Designing a minibinder against a BON domain-containing protein

The target was a BON domain-containing protein from Weeksellaceae, with this sequence: MKKTLATMFIALAVLAGNTSCKNKTNDAELQTSATTIVSSNPEASVEIKDGTAHLSGTFEDEASRDATIAQLKAIPGIKDVHDMTTIREVVAVETVSPVDPAVQQKVADAIKDFPSVKVEVINNELTITGDVSTAQARRIKESVDALQVGNVNYNYNVK

The starting binder had this sequence: SERSRLRRIIYRIIEINAKIAQDITKYIQELAKKGKISEEEASKLSEDTIAANIAYNQKLLDLL

All structures and effects on binding described here were predicted by computer, not measured in a laboratory.

The first design combined the binder swaps R7→H, E15→V, I50→M and L61→T. On the first helix, R7 had formed a salt bridge with target D61, and E15 had rested against target D66, A67 and A70. On the second, I50 had met target A74 and P76, and L61 had grazed target S40. Binding was expected to be weaker than for the starting design, which stayed the best. The binder shifted, bringing its T25 against target P76. V15 kept the two alanine contacts and M50 met target I75, but H7 and T61 had no steady partner. Histidine is shorter than arginine and mostly uncharged, so the lost salt bridge may have outweighed any relief from removing the acidic E15 beside target D66.

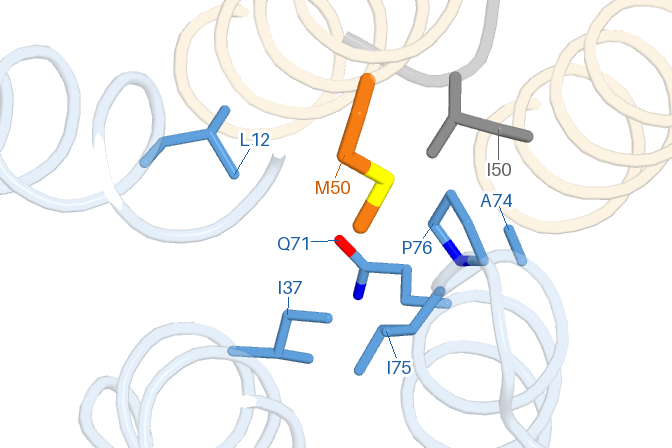
I50→M near target A74, I75 and P76, with the old side chain in gray, the new one in orange and target residues in blue. These views use one predicted model apiece and draw its polar contacts as dashes; some don't hold up in repeat predictions, and the text doesn't count them.

Next came I14→V, E15→K, A18→V and L61→D. Besides the contacts of E15 and L61, this involved I14, which had lain against target A67 and Q71, and A18, against target A70 and Q71. The design was predicted to lower affinity sharply, and no reliable placement on the target emerged. Shortening I14 while enlarging A18 may have spoiled the fit between helices, though the four swaps could not be judged separately.

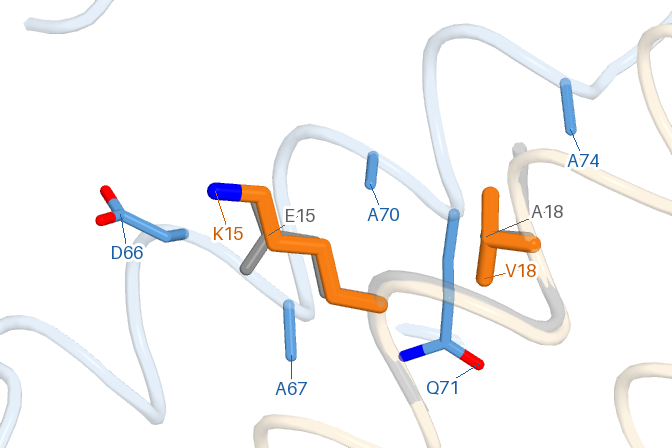
A18→V and E15→K, laid onto the earlier pose beside target D66, A67, A70 and Q71.

The swap E47→Q was tried alone, at a second-helix position with no steady target contact. With it, the modelled complex was more stable, and this became the best design so far. The binder shifted, and Q47 just brushed target E29. Replacing an acid with a neutral amide may have eased repulsion from that glutamate, although so faint a contact explains little by itself.

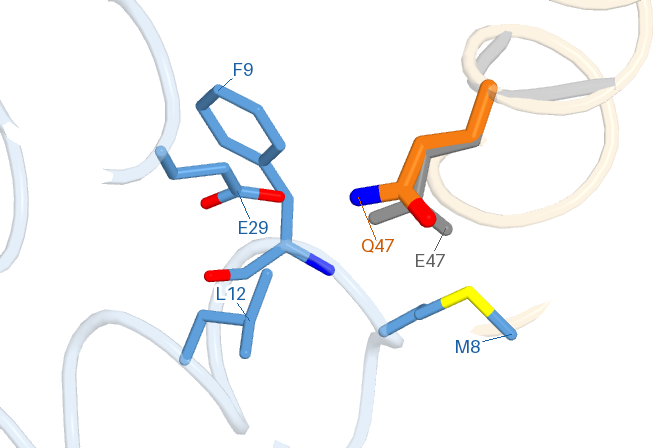
E47→Q near target L12 and E29, with the old binder laid onto the new pose.

Building on that, A21→Q lengthened a first-helix residue that had no steady partner. Expected binding was far weaker than for the best design so far, and the swap was set aside. Q21 only skimmed target A74, and the binder moved. Its E15 gained a contact with target D66, its Q47 met target A16, and its Q22 hydrogen-bonded to the backbone of target A70. However, I50 lost target A74, I54 lost target I37, and N57 lost its hydrogen bond to target Q71. In this setting, the move apparently cost the second helix much of its grip.

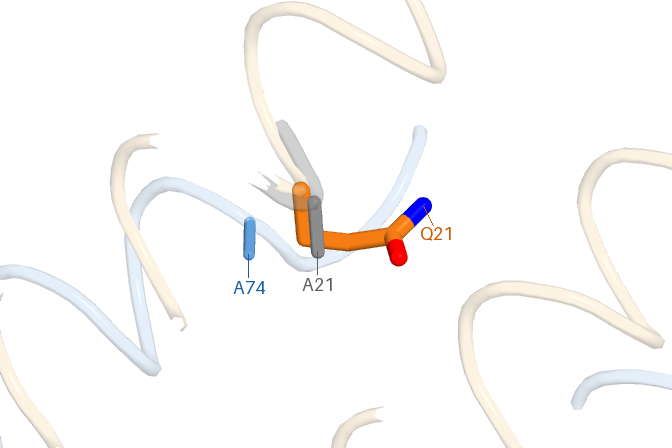
A21→Q beside target A74, with the old binder laid onto the new pose.

The following design paired E40→Q with I50→L on the second helix. E40 had made no steady contact, while I50 now lay against target A74, I75 and P76. The pair was predicted to enhance affinity and was carried forward with Q47 as the best design so far. The binder shifted again, with L50 against target I75 and P76 and Q40 still lacking a partner. Leucine branches farther from the backbone than isoleucine and may have suited this nonpolar loop, but removing a negative charge could also have helped an approach to the acidic target.

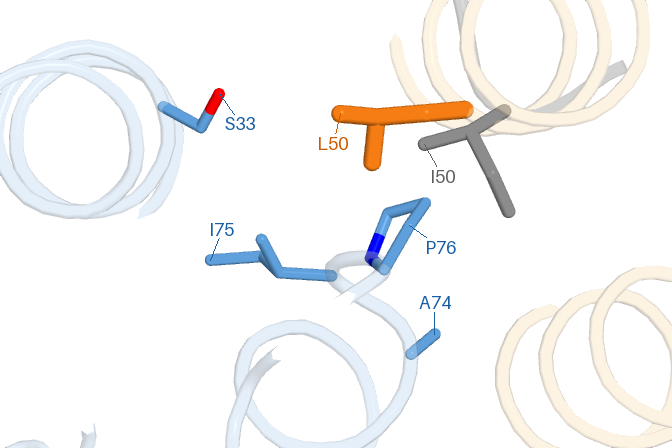
I50→L among target S33, A74, I75 and P76.

Y11→Q and A18→T were then tested together. The ring of Y11 had covered target A63, S64 and A67, and A18 had sat against target A70 and Q71. With these swaps, the complex was predicted to be much less stable than that of the best design so far, and the binder's position became uncertain. Small target side chains leave a shallow surface that a flat ring covers well. Glutamine probably covered it poorly, and threonine may have crowded position 18.

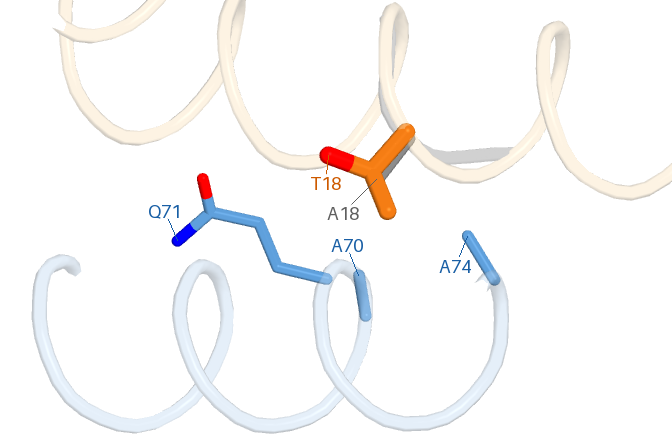
A18→T, laid onto the earlier pose beside target A70, Q71 and A74.

Another design made R7→K, L50→I, I54→V and N57→S. R7 had by now bridged both target E60 and D61, L50 had met target I75 and P76, I54 had leaned on target I37, and N57 had hydrogen-bonded to target Q71. Binding was expected to be much weaker than for the best design so far. K7 reached only target E60, I50 met target A74 and P76, and V54 scarcely reached target I37, though S57 kept the hydrogen bond. A lost salt bridge and thinner nonpolar packing were both plausible costs.

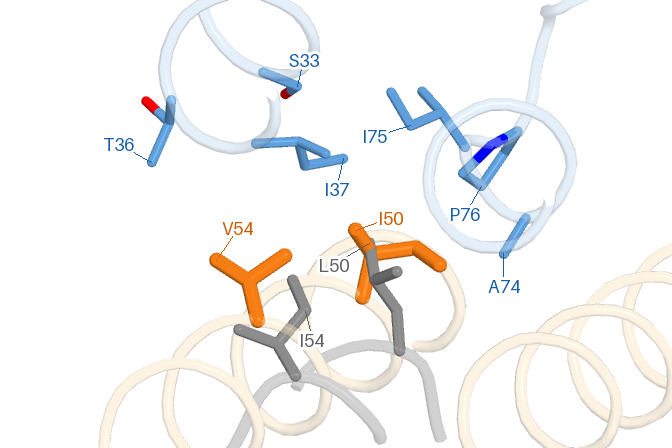
L50→I and I54→V near target I37, A74, I75 and P76.

The swaps Y11→R and I14→M replaced the first-helix residues that flanked target A67, with Y11 also covering target A63 and S64, and I14 meeting target Q71. The prediction was a large drop in affinity, with no dependable bound arrangement. Both replacements are long and flexible, and may have lacked the defined shapes that seated tyrosine and isoleucine on this surface.

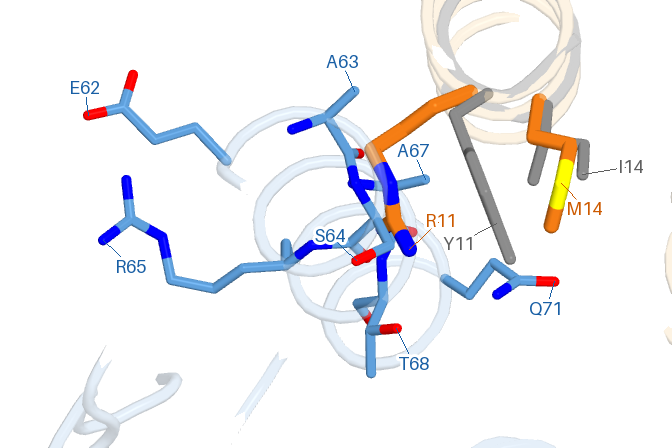
Y11→R and I14→M, laid onto the earlier pose near target A63, S64, A67 and Q71.

E15→K was next combined with S46→T. E15 had touched target A67 and A70, and S46, on the second helix, had touched target P76. The modelled complex was less stable than that of the best design so far. Both new residues kept those contacts, and K15 added target D66, but the binder's Q22 lost target K73. Lysine near aspartate looks attractive, yet no salt bridge appeared. The contacts did not settle which swap was responsible.

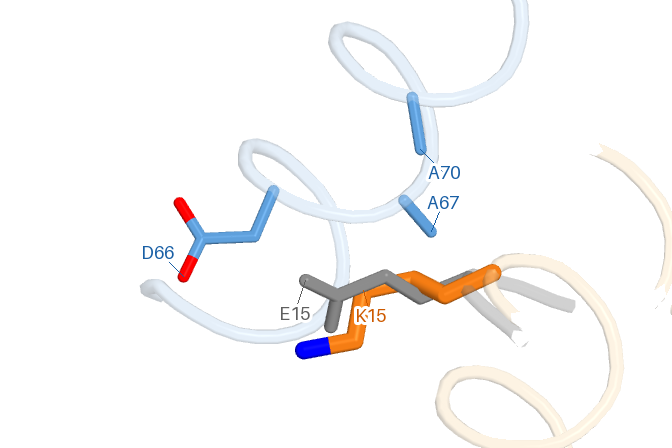
E15→K beside target D66, A67 and A70.

A further design carried R7→K, A18→G, A21→L and S46→M. R7 had paired with target E60 and D61, A18 had met target A70 and Q71, A21 had brushed target A74, and S46 had met target P76. Expected binding fell far below that of the best design so far. L21 settled against target A74, M46 stayed on target P76, and Q22 gained a hydrogen bond to the backbone of target A70. But K7 again bridged only target E60, and G18 made just glancing contacts. Lysine lacks arginine's broad charged group, while glycine removes a packing methyl group and tends to destabilize helices, so either may have hurt.

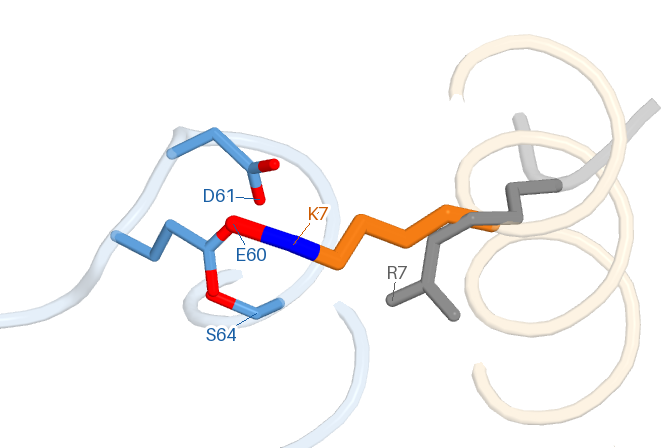
R7→K near target E60, D61 and S64.

Then came Y11→E, I14→F, Q22→K and N57→E. Y11 and I14 had flanked target A67, Q22 had rested on target K73 and A74, and N57 had hydrogen-bonded to target Q71. This design was predicted to lower affinity greatly and could not be placed with confidence. Possible causes included an acid near target D61, a lysine near target K73 and a bulky ring at position 14.

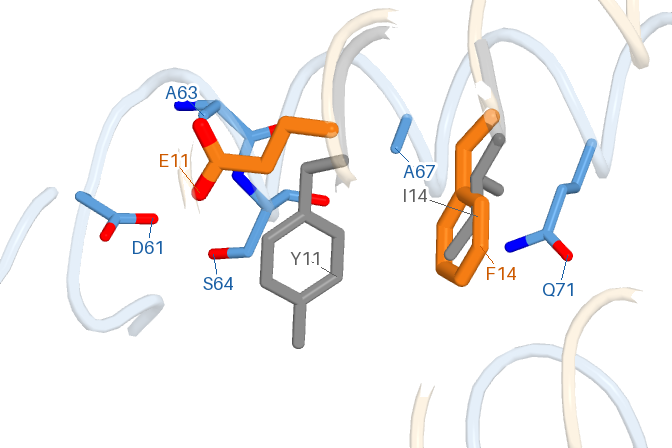
Y11→E and I14→F, laid onto the earlier pose near target D61, A63, S64, A67 and Q71.

The single swap S46→I replaced the serine against target P76. With isoleucine there, the modelled complex was far less stable than that of the best design so far. The binder shifted, and I46 hardly reached the proline. Q22 gained a hydrogen bond to the backbone of target K73, but L50 lost target I75, I54 lost target I37, and N57 lost its bond to target Q71. The larger, branched side chain seemed to displace the second helix, suggesting that size mattered more here than nonpolar character.

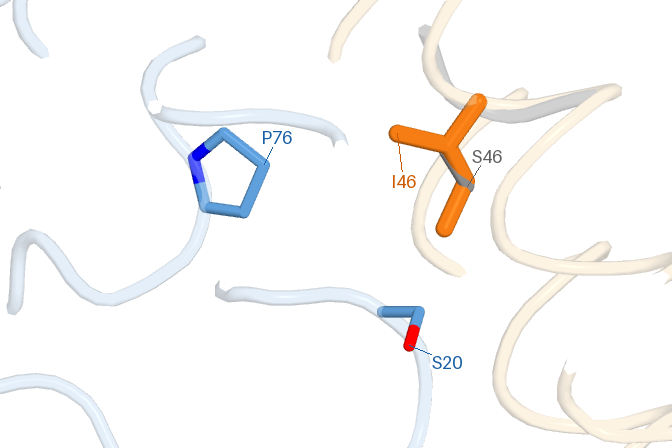
S46→I near target S20 and P76, with the old binder laid onto the new pose.

I14→F and A18→M changed two residues a helical turn apart, which had met target A67 and A70 respectively and shared target Q71. Binding was expected to be far weaker than for the best design so far, and no convincing complex was found. Enlarging both probably left too little room for the binder's helix to lie against the target's.

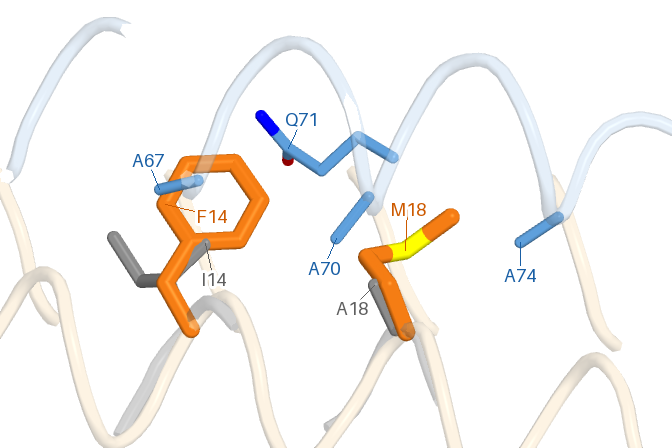
A18→M and I14→F, laid onto the earlier pose beside target A67, A70, Q71 and A74.

Another set comprised Q22→A, T25→S, Q40→E and S46→K. Q22 had touched target K73 and A74, T25 and S46 had both touched target P76, and Q40 had no steady partner. Predicted affinity dropped steeply, and the binding position was unresolved. Trimming positions 22 and 25 while lengthening 46 may have undone the fit around the proline, although the restored acid at 40 could have contributed.

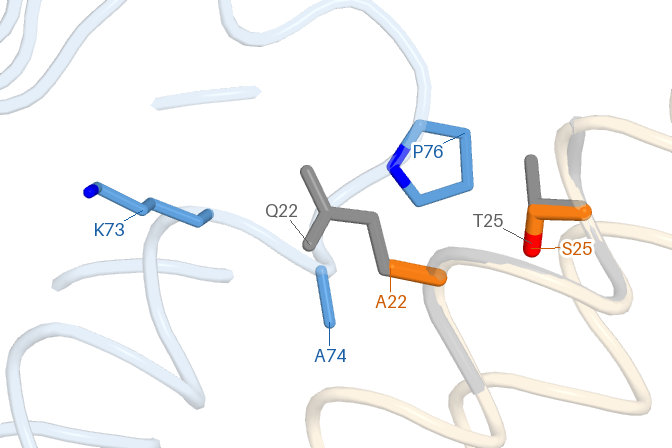
Q22→A and T25→S, laid onto the earlier pose beside target K73, A74 and P76.

The next design made R8→L, I14→V, E15→N and L61→M. R8 and L61 had only grazed target A63 and S40, respectively, while I14 had met target A67 and Q71, and E15 target A67 and A70. The complex was predicted to be much less stable than that of the best design so far, with no trustworthy placement. Shorter side chains at 14 and 15 may have left target A67 poorly covered, and asparagine also favors helices less than glutamate does.

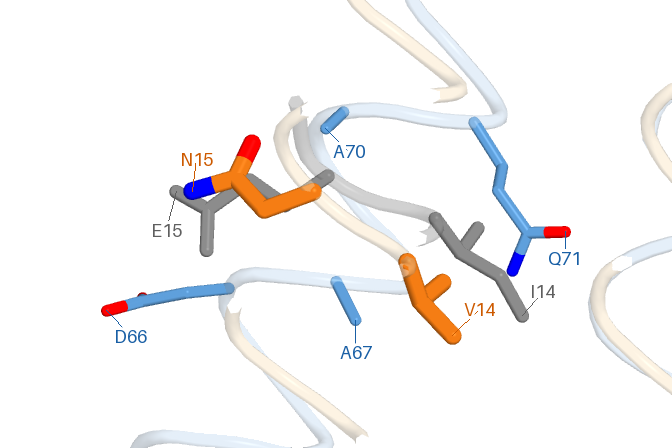
E15→N and I14→V near target D66, A67, A70 and Q71.

A21→Q then returned alongside K44→E, T49→I and A52→Y. A21 had brushed target A74, and the other three, all on the second helix, had no steady contacts. Binding was expected to be stronger than for the best design so far, and all four swaps were kept. Q21 now lay against target A74 and hydrogen-bonded to its backbone. The binder's R3 gained a salt bridge with target E60, and R7 added close packing there, while E44, I49 and Y52 had no steady partners. Since A21→Q alone had fared poorly earlier, its effect apparently depended on context, whether these companions or the intervening E40→Q and I50→L.

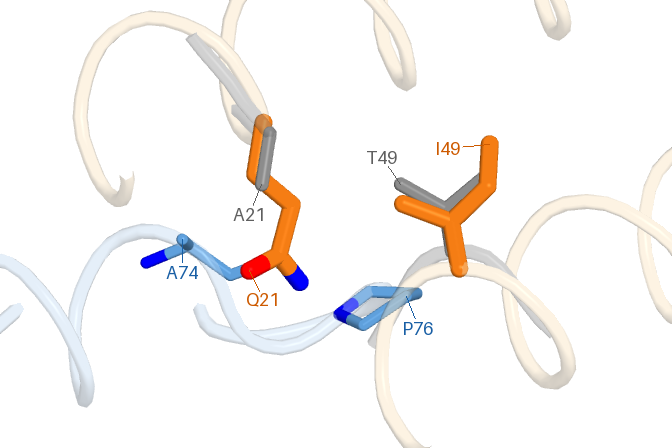
A21→Q and T49→I near target A74 and P76, with the old binder laid onto the new pose.

That design was the overall best, with a confidently modelled interface and far better predicted binding than the start. It carried A21→Q, E40→Q, K44→E, E47→Q, T49→I, I50→L and A52→Y, giving this sequence: SERSRLRRIIYRIIEINAKIQQDITKYIQELAKKGKISEQEASELSQDILAYNIAYNQKLLDLL

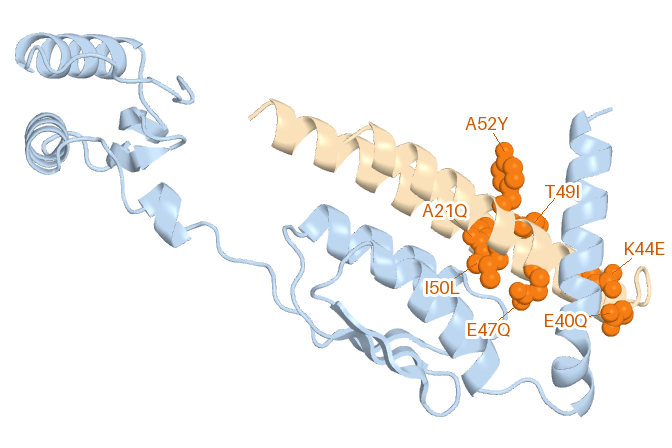
The whole final complex, with the target in pale blue, the binder in pale orange and side chains that differ from the start as orange spheres.

For this target, the predictions favor a first helix fitted closely to the alanine-rich surface from target A63 to A74. That means an aromatic Y11, a medium-sized nonpolar I14 and a small A18, with E15 alongside. Every design that altered 11, 14 or 18 fared far worse, though always with several swaps at once. At one end, the favored R3 and R7 pair with target E60, and R7 also with target D61. At the other, Q22 and T25 cover target K73, A74 and P76, while Q21 can bond to the target backbone in a suitable context.

On the second helix, the predictions favor a small S46 beside target P76, nonpolar L50 and I54 against target I75 and I37, a hydrogen-bonding N57 for target Q71, and neutral glutamine over glutamate at 47. They argue against bulk at 18 or 46, against replacing the arginine at 7, and against gaining a local contact at the price of pulling the second helix off the target.